The target is the F subunit of a bacterial vacuolar-type, proton-transporting ATPase. The binding site spans a largely hydrophobic helix face, a neighbouring strand and nearby loops, and the binder is a nanobody.

Target sequence: MKFILIGDEHTVLGYSLIGIQGVVVKTAQEALDALSSASKDPEIGVILITQRIASLIQYEVNNARLAMSIPVVLEIPDRQGPLEGRESAMNIIQRLIGIKV

Starting nanobody: QVQLVESGGGLVQAGGSLRLSCAASESLSSLLVVGWFRQAPGPEREFVATIDIEDGITYYRNSVKGRFTISRDNAKNTVYLQMNNMKPEDTAVYYCAALKPASPNSRITITYWGQGTQVTVSS

Co-folded model of the target and the binder:
């Protein structure tokens, strides 16, 4: 099972520290293309998407999450921090893989 | 494959300044973002600063904001970290890292790491 991160270049570089590969996107269309491509990859079990990028395509992100299917789509904060009321990326990852940090 | 070579590390007294250089083996324009990370004895490597190569937007770890400045010189294929008002807690091996697309047709990125340069701040 693989993780992939869809986000800005600063966040993708930062998460490479823990071995998470990423796709850098800047526009809604790039985000849609990345989400679609990752959803079709049978090796990808979890798609991480930064909250600011997800907001560009929130309808599609919400639909993917409601489908309750693999890959699981999770929103995470970027280098600017979490959007109001959002859980930290590390807490989300810890729950998914069962490791406390 | 991108090679990154750090230089400029050394010993500095608290309150002093040091400038690190990260020389890339190819044009910086082929990279998406370059950053500095550091590893103190024992704990994990931590983020210090990043710079987007195209637009120059930067981000900093909160503890270095206002003291450290990341910059680039495209003509020299080099990224710098200017470290001012240094503190003993800045003591670490500093690593340069760069993000690049895996291929022109791939959305996946690859991260390349330098070998690191030691920075020691004496009290």
């Amino acid at each position: 099972m693989k993780f992939i991160l869809i986000g800005d270049e600063h966040t993708v570089l930062g998460y490479s520290l823990i071995g998470i590969q990423g796709v850098v996107v800047k526009t809604a269309q790039e985000a849609l293309d990345a989400l679609s491509s990752a959803s079709k990859d049978p090796e990808i079990g979890v798609i991480l998407i930064t909250q600011r990028i997800a907001s560009l395509i929130q309808y599609e992100v919400n639909n993917a999450r409601l489908a309750m299917s693999i890959p699981v789509v999770l929103e995470i904060p970027d280098r600017q921090g979490p959007l109001e009321g959002r859980e930290s990326a590390m807490n989300i990852i810890q729950r998914l893989i069962g490791i406390k940090v | 494959q991108v090679q990154l070579v750090e230089s400029g590390g050394g010993l500095v007294q608290a309150g002093g300044s040091l400038r690190l250089s990260c020389a890339a083996s190819e044009s910086l324009s082929s990279l998406l973002v370059v950053g500095w990370f550091r590893q103190a004895p024992g704990p994990e490597r931590e983020f210090v600063a990043t710079i987007d190569i195209e637009d120059g937007i930067t981000y900093y770890r909160n503890s270095v904001k206002g003291r450290f400045t990341i910059s680039r010189d495209n003509a020299k294929n080099t990224v710098y970290l200017q470290m001012n008002n240094m503190k003993p807690e800045d003591t670490a091996v500093y690593y340069c890292a760069a993000l690049k697309p895996a291929s022109p047709n791939s959305r996946i990125t690859i991260t390349y790491w330098g070998q690191g340069t030691q920075v020691t701040v004496s009290s």

Numbering runs sequentially along each chain, without an antibody scheme. The target's helix presents E9, H10, V12, L13, G14, S16 and L17, its strand runs from G22 to V24, and a loop adds R79 and Q80. All structures and binding outcomes here are computed, not measured. Each mutant is built on the current lead, initially the starting nanobody, and compared with it.

## Mutant 1: L99G

Does L99G, in CDR3, make the nanobody a weaker binder?

Result: Yes, it is predicted to be weaker. L99 rests against E9 and V12 on the target's helix. Glycine has no side chain to fill that space, which may be why the mutant finds no reliable binding position.

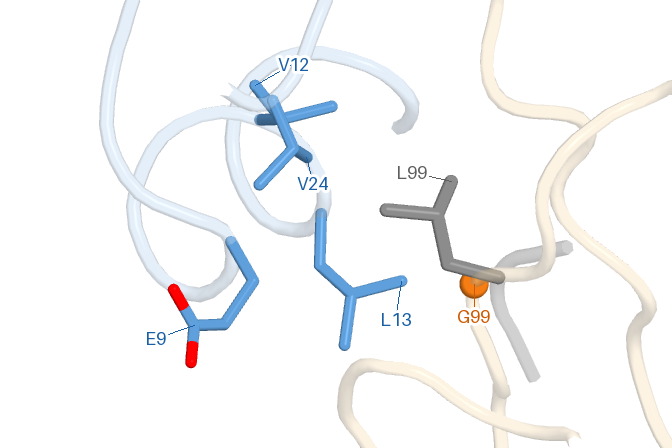
L99G with target residues E9, V12, L13 and V24, with the old side chain in gray, the new in orange and the target's residues in blue. Throughout, dashed lines are the polar contacts of just the one model drawn; the description keeps to bonds found in a majority of the models.

## Mutant 2: L32F and L99W

How would binding shift if the nanobody took on L32F in CDR1 and L99W in CDR3?

Result: It would likely weaken a great deal. The leucines touch the target's V24 and its helix, respectively, and the mutant cannot be placed with confidence. The larger rings may crowd the interface, though either change could be responsible.

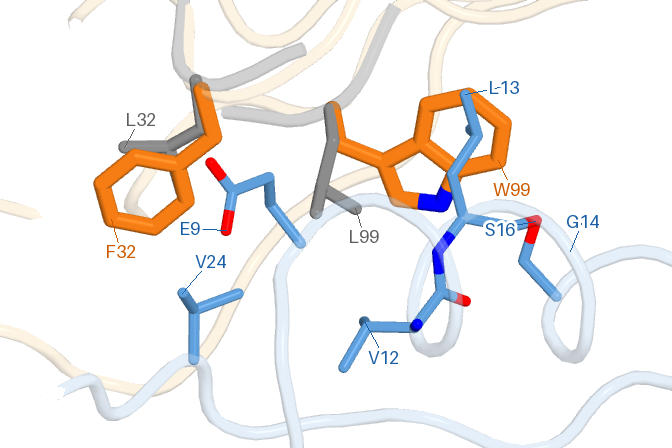
L32F and L99W laid onto the earlier design's pose, with target residues including E9, V12, L13 and V24.

## Mutant 3: T50V

Quick check on T50V in CDR2: gain, loss, or wash?

Result: A large predicted loss. T50 hydrogen-bonds to the target's H10. Valine has nearly the same shape but no hydroxyl, and no convincing complex emerges, suggesting that this hydrogen bond matters.

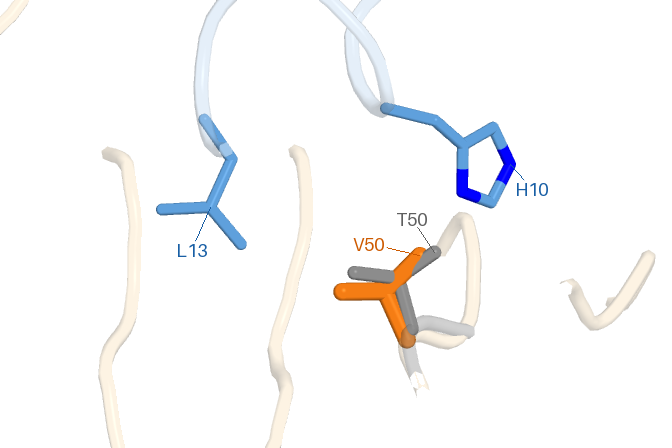
T50V laid onto the earlier design's pose, with target residues H10 and L13.

## Mutant 4: Y59V and A97L

Do Y59V in CDR2 and A97L in CDR3 weaken binding?

Result: Yes, predicted binding is much weaker. Y59 lies against the target's H10, R79 and Q80 and hydrogen-bonds to Q80, while A97 just grazes the target's L13. The mutant's placement is uncertain, perhaps from losing the ring, adding bulk at 97, or both.

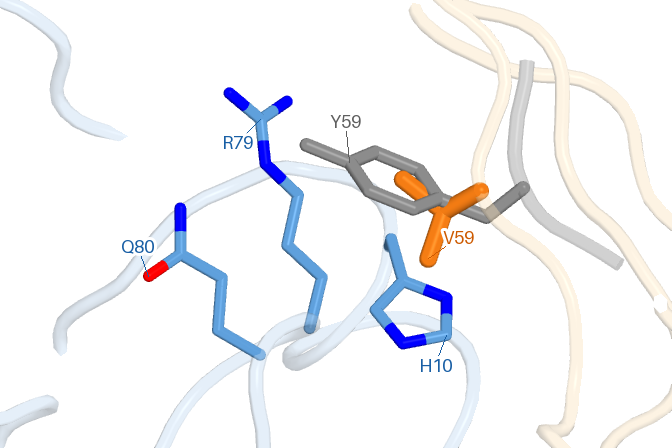
Y59V with target residues H10, R79 and Q80.

## Mutant 5: P101Y

How would binding respond to P101Y in CDR3?

Result: It would probably strengthen. Proline makes no lasting contact, and tyrosine only brushes the target's V24. However, the nanobody's R107 trades its contacts with target V23 and D33 for a backbone hydrogen bond to V24 and a salt bridge with E30. Replacing the rigid proline may let the loop settle better along the strand. This mutant becomes the current lead.

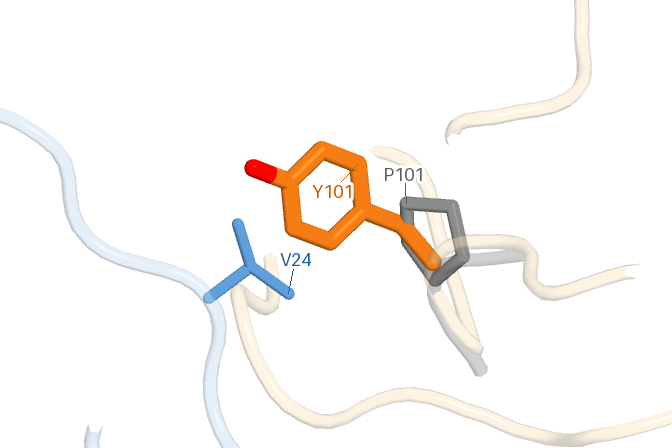
P101Y with target residue V24.

## Mutant 6: I108E and T109V

I108E with T109V, both in CDR3: gain, loss, or wash?

Result: A large computed loss. I108 skims the target's Q21, G22 and V23, while T109 hydrogen-bonds to the G22 backbone through both its own backbone and its side chain. The mutant has no dependable placement, and both the missing hydroxyl and the new charge are plausible causes.

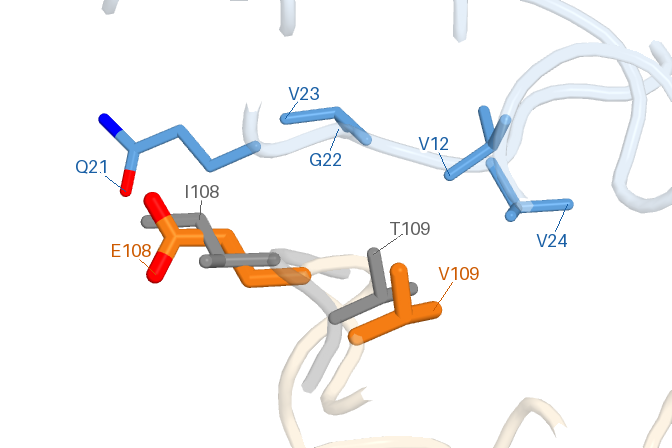
I108E and T109V with target residues V12, Q21, G22, V23 and V24.

## Mutant 7: L99A

Does L99A make the current lead a weaker binder?

Result: Yes, far weaker in the prediction. Leucine reaches the target's E9, V12 and L13, whereas alanine only grazes L13. A lone methyl group seems too small to cover this patch of helix.

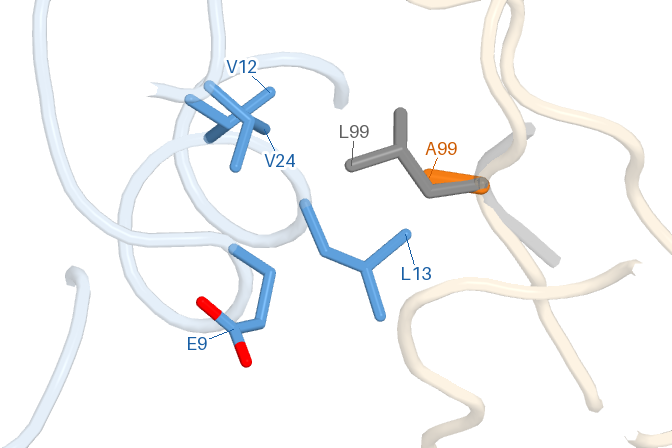
L99A with target residues E9, V12, L13 and V24.

## Mutant 8: L32I and D52E

How would binding shift with L32I in CDR1 and D52E in CDR2?

Result: It would likely weaken. Residue 32 moves from the target's V24 to E9, and glutamate at 52 keeps a negative charge beside that same acidic E9. The nanobody's V33 also loses contact with H10, and its T109 with V24. Looser packing may be the cost, but the two changes cannot be separated.

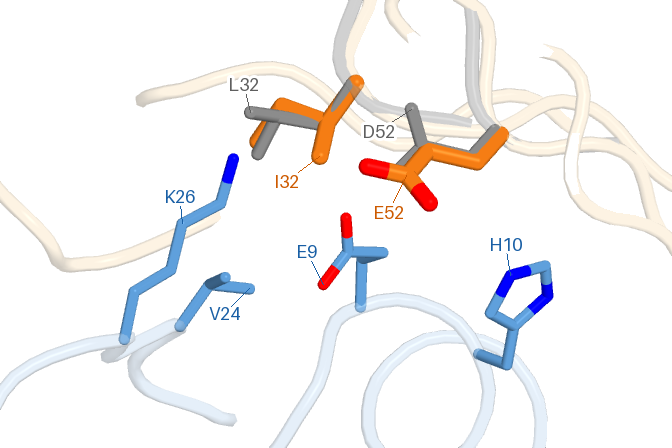
L32I and D52E with target residues E9, H10, V24 and K26.

## Mutant 9: V33Y

Quick check on V33Y in CDR1: gain, loss, or wash?

Result: A heavy predicted loss. V33 nestles against the target's E9, H10 and L13. Tyrosine is probably too big for that space, and the model cannot settle on a bound arrangement.

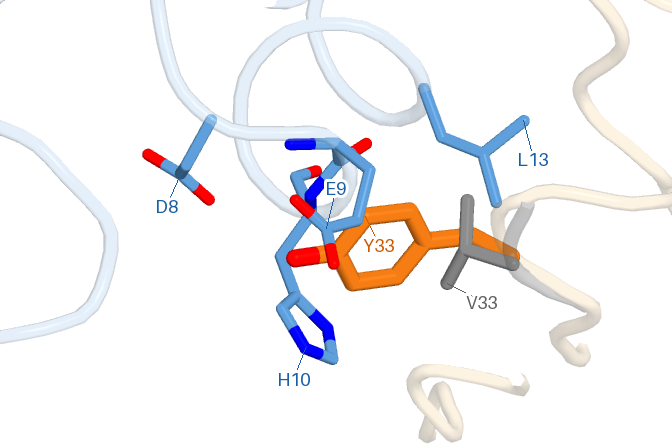
V33Y laid onto the earlier design's pose, with target residues D8, E9, H10 and L13.

## Mutant 10: R107P and I108T

Do R107P and I108T, in CDR3, make a weaker binder?

Result: Yes, modelled binding is weaker. Proline has neither the backbone NH nor the charge of arginine, and the hydrogen bonds to target V24 and salt bridge with E30 give way to packing against V23. Residue 108 touches the target only lightly before and after. That points toward 107, without isolating it.

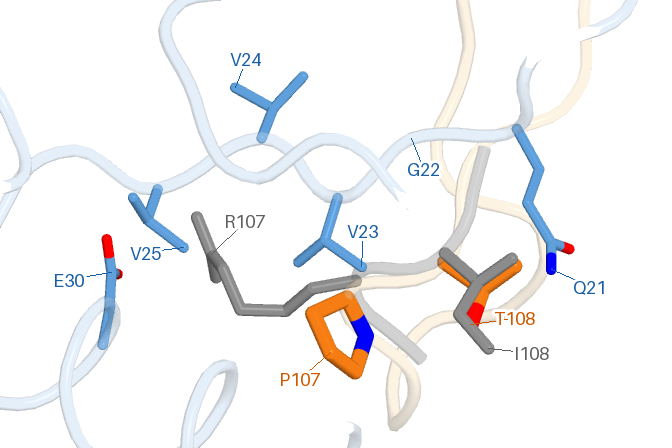
R107P and I108T with target residues Q21 through V25 and E30.

## Mutant 11: Y59F and R107K

How would binding shift if the nanobody took on Y59F and R107K?

Result: It would probably strengthen. Phenylalanine keeps the ring against the target's H10 and R79 and also reaches Q80, which tyrosine no longer does in the current lead. Lysine preserves the backbone pairing with target V24 and the E30 salt bridge, and the nanobody's Y101 gains a hydrogen bond to the V24 backbone. Either change could be the helpful one, and both join P101Y in the current lead.

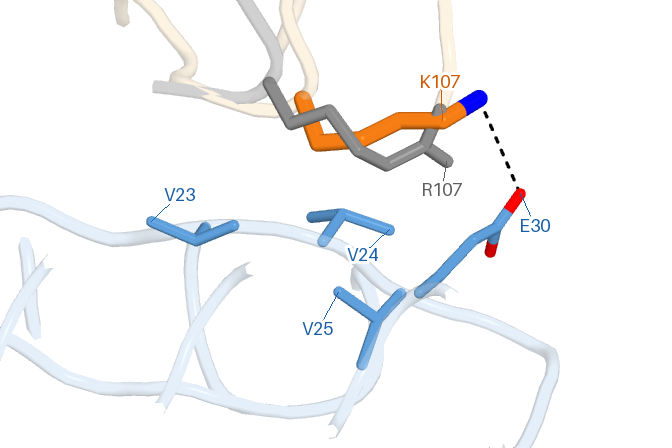
R107K with target residues V23, V24, V25 and E30.

## Mutant 12: T109N

Is T109N a gain, a loss, or a wash?

Result: A large loss is predicted. T109 hydrogen-bonds to the target's G22 and sits against V24. Asparagine is also polar, yet yields no trustworthy complex, so threonine's particular combination of hydroxyl and compact shape appears to matter.

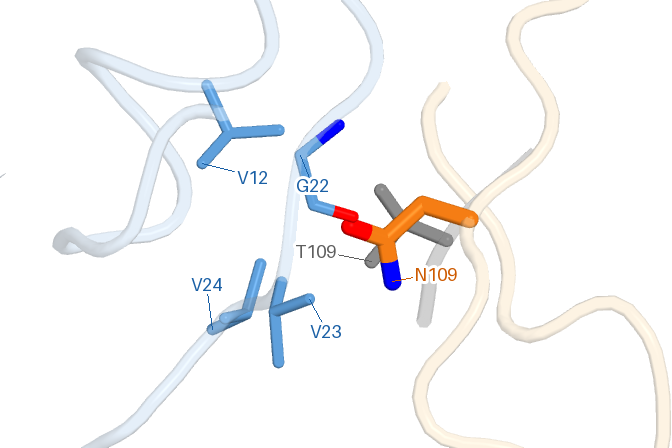
T109N with target residues V12, G22, V23 and V24.

## Mutant 13: F59L

Does F59L weaken the nanobody's hold on the target?

Result: Yes, it is expected to be much weaker. Leucine still meets the target's H10 and R79 but misses Q80. Farther away, the nanobody's Y101 loses its hydrogen bond to V24, and its K107 stops packing against E30. Being hydrophobic is apparently not enough at 59.

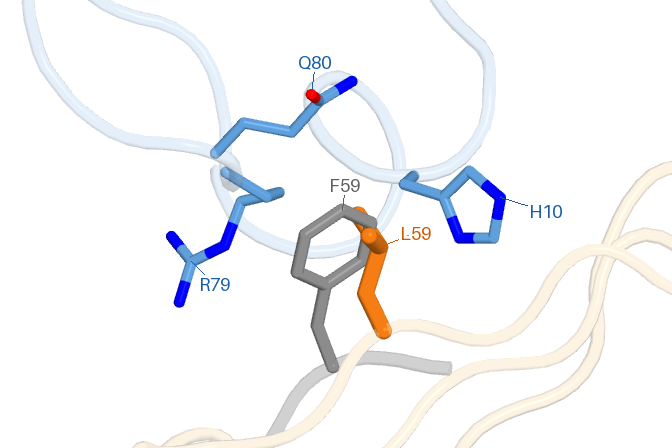
F59L with target residues H10, R79 and Q80.

## Mutant 14: E54D

How would binding respond to E54D in CDR2?

Result: It would probably not shift. E54 forms a salt bridge with the target's K26, which the shorter aspartate scarcely reaches. That bridge seems to contribute little, and the current lead keeps E54.

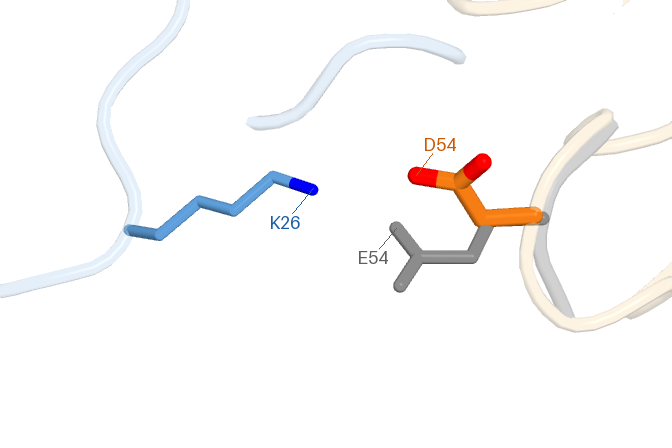
E54D with target residue K26.

## Mutant 15: I51R and L99H

Quick check on I51R in CDR2 with L99H in CDR3: gain, loss, or wash?

Result: A large modelled loss. I51 hardly touches the target's H10, while L99 covers E9 and V12, and the mutant's binding position is unclear. Histidine may suit the helix poorly, or arginine may disturb the nanobody's own packing.

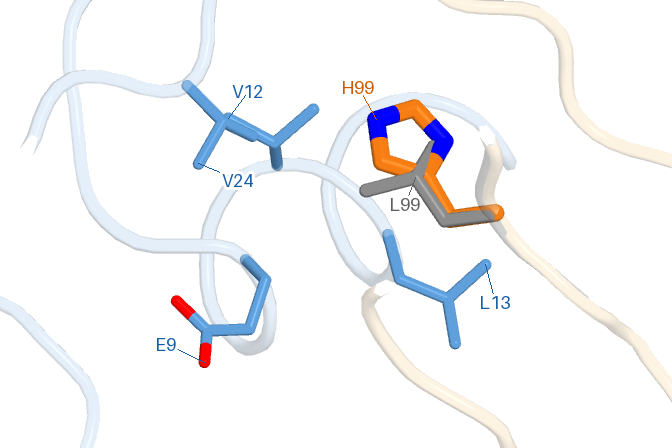
L99H laid onto the earlier design's pose, with target residues E9, V12, L13 and V24.

## Mutant 16: F59V

Does F59V make the current lead a weaker binder?

Result: Yes, predicted binding falls sharply. Like leucine, valine keeps contact with the target's H10 and R79 but loses Q80. Spanning the helix and the loop seems to call for a broad, flat ring.

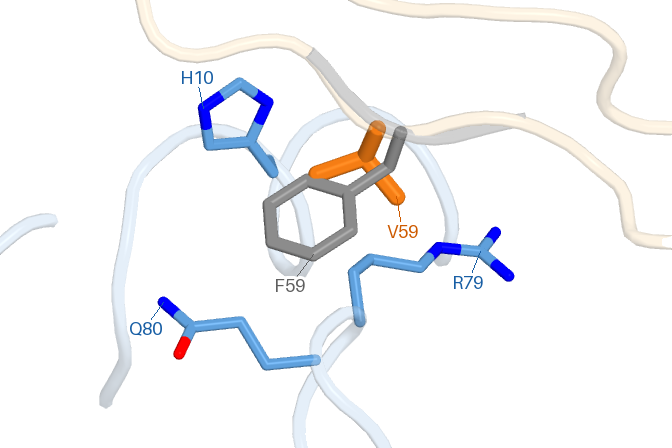
F59V with target residues H10, R79 and Q80.

## Mutant 17: I57V

How would binding shift with I57V in CDR2?

Result: It would probably stay about the same. Both side chains only brush the target's H10, so trimming a carbon presumably costs little. The current lead keeps I57.

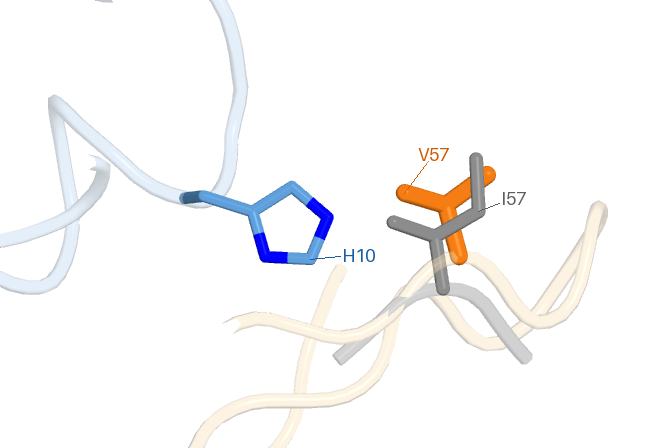
I57V with target residue H10.

## Mutant 18: L99S

L99S: gain, loss, or wash?

Result: A large predicted loss. Small, polar serine is unlikely to replace leucine's packing against the target's E9 and V12, and no reliable complex forms in the model. The contacts do not explain why serine and alanine cost more than glycine, which was tried on an earlier lead.

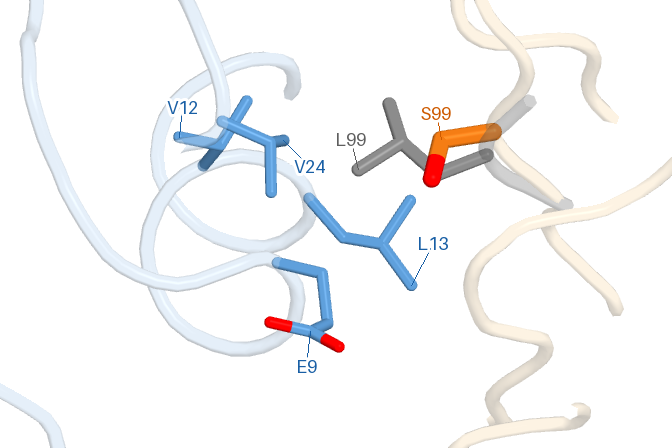
L99S with target residues E9, V12, L13 and V24.

## Mutant 19: D52G

Does D52G, in CDR2, make the nanobody a weaker binder?

Result: No, it is predicted to be a stronger one. D52 presses a negative charge against the target's E9, whereas glycine only grazes H10. Relief of that repulsion is a plausible reason, although the nanobody's D55 now sits near E9 and its E54 loses the salt bridge with K26. This mutant becomes the current lead.

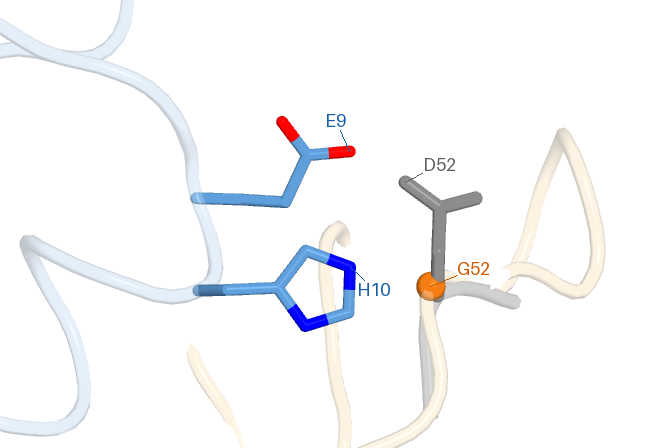
D52G with target residues E9 and H10.

## The best design

The best design carries D52G, Y59F, P101Y and R107K. It is predicted to bind far better than the starting nanobody, with a confidently modelled interface.

Final sequence: QVQLVESGGGLVQAGGSLRLSCAASESLSSLLVVGWFRQAPGPEREFVATIGIEDGITFYRNSVKGRFTISRDNAKNTVYLQMNNMKPEDTAVYYCAALKYASPNSKITITYWGQGTQVTVSS

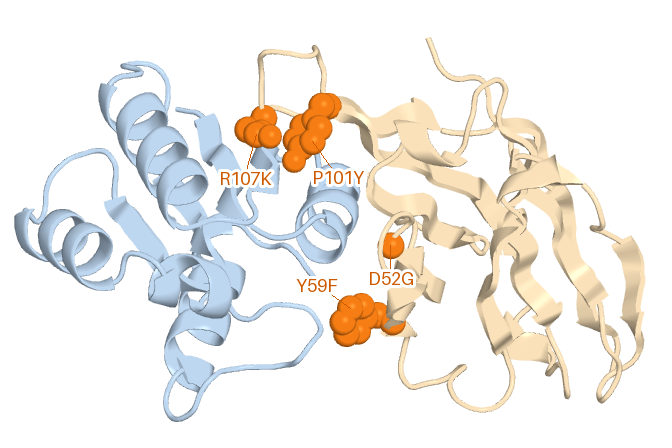
The whole final complex, with the target in pale blue, the nanobody in pale orange and the side chains that differ from the start as orange spheres.

## What this target wants

Against the target's helix, the predictions favor moderately sized hydrophobic side chains: valine at nanobody position 33 and leucine at 99. They also favor threonine at 50 to hydrogen-bond with the target's H10, and an aromatic ring at 59 to span H10, R79 and Q80. The nanobody's F37, R45, T111 and W113 cover more of the helix, though no mutant tests them.

Along the target's strand, the predictions favor a CDR3 that pairs backbone to backbone with G22 and V24. That arrangement has threonine at 109, a positive side chain at 107 facing the target's E30, and tyrosine rather than proline at 101. Over in CDR2, positions 54 and 57 tolerate conservative changes.

The predictions argue against shrinking 99, losing the ring at 59, replacing either threonine at 50 or 109, and putting a bulky ring at 33. At 52, they prefer glycine to an acidic side chain pressed against the target's E9.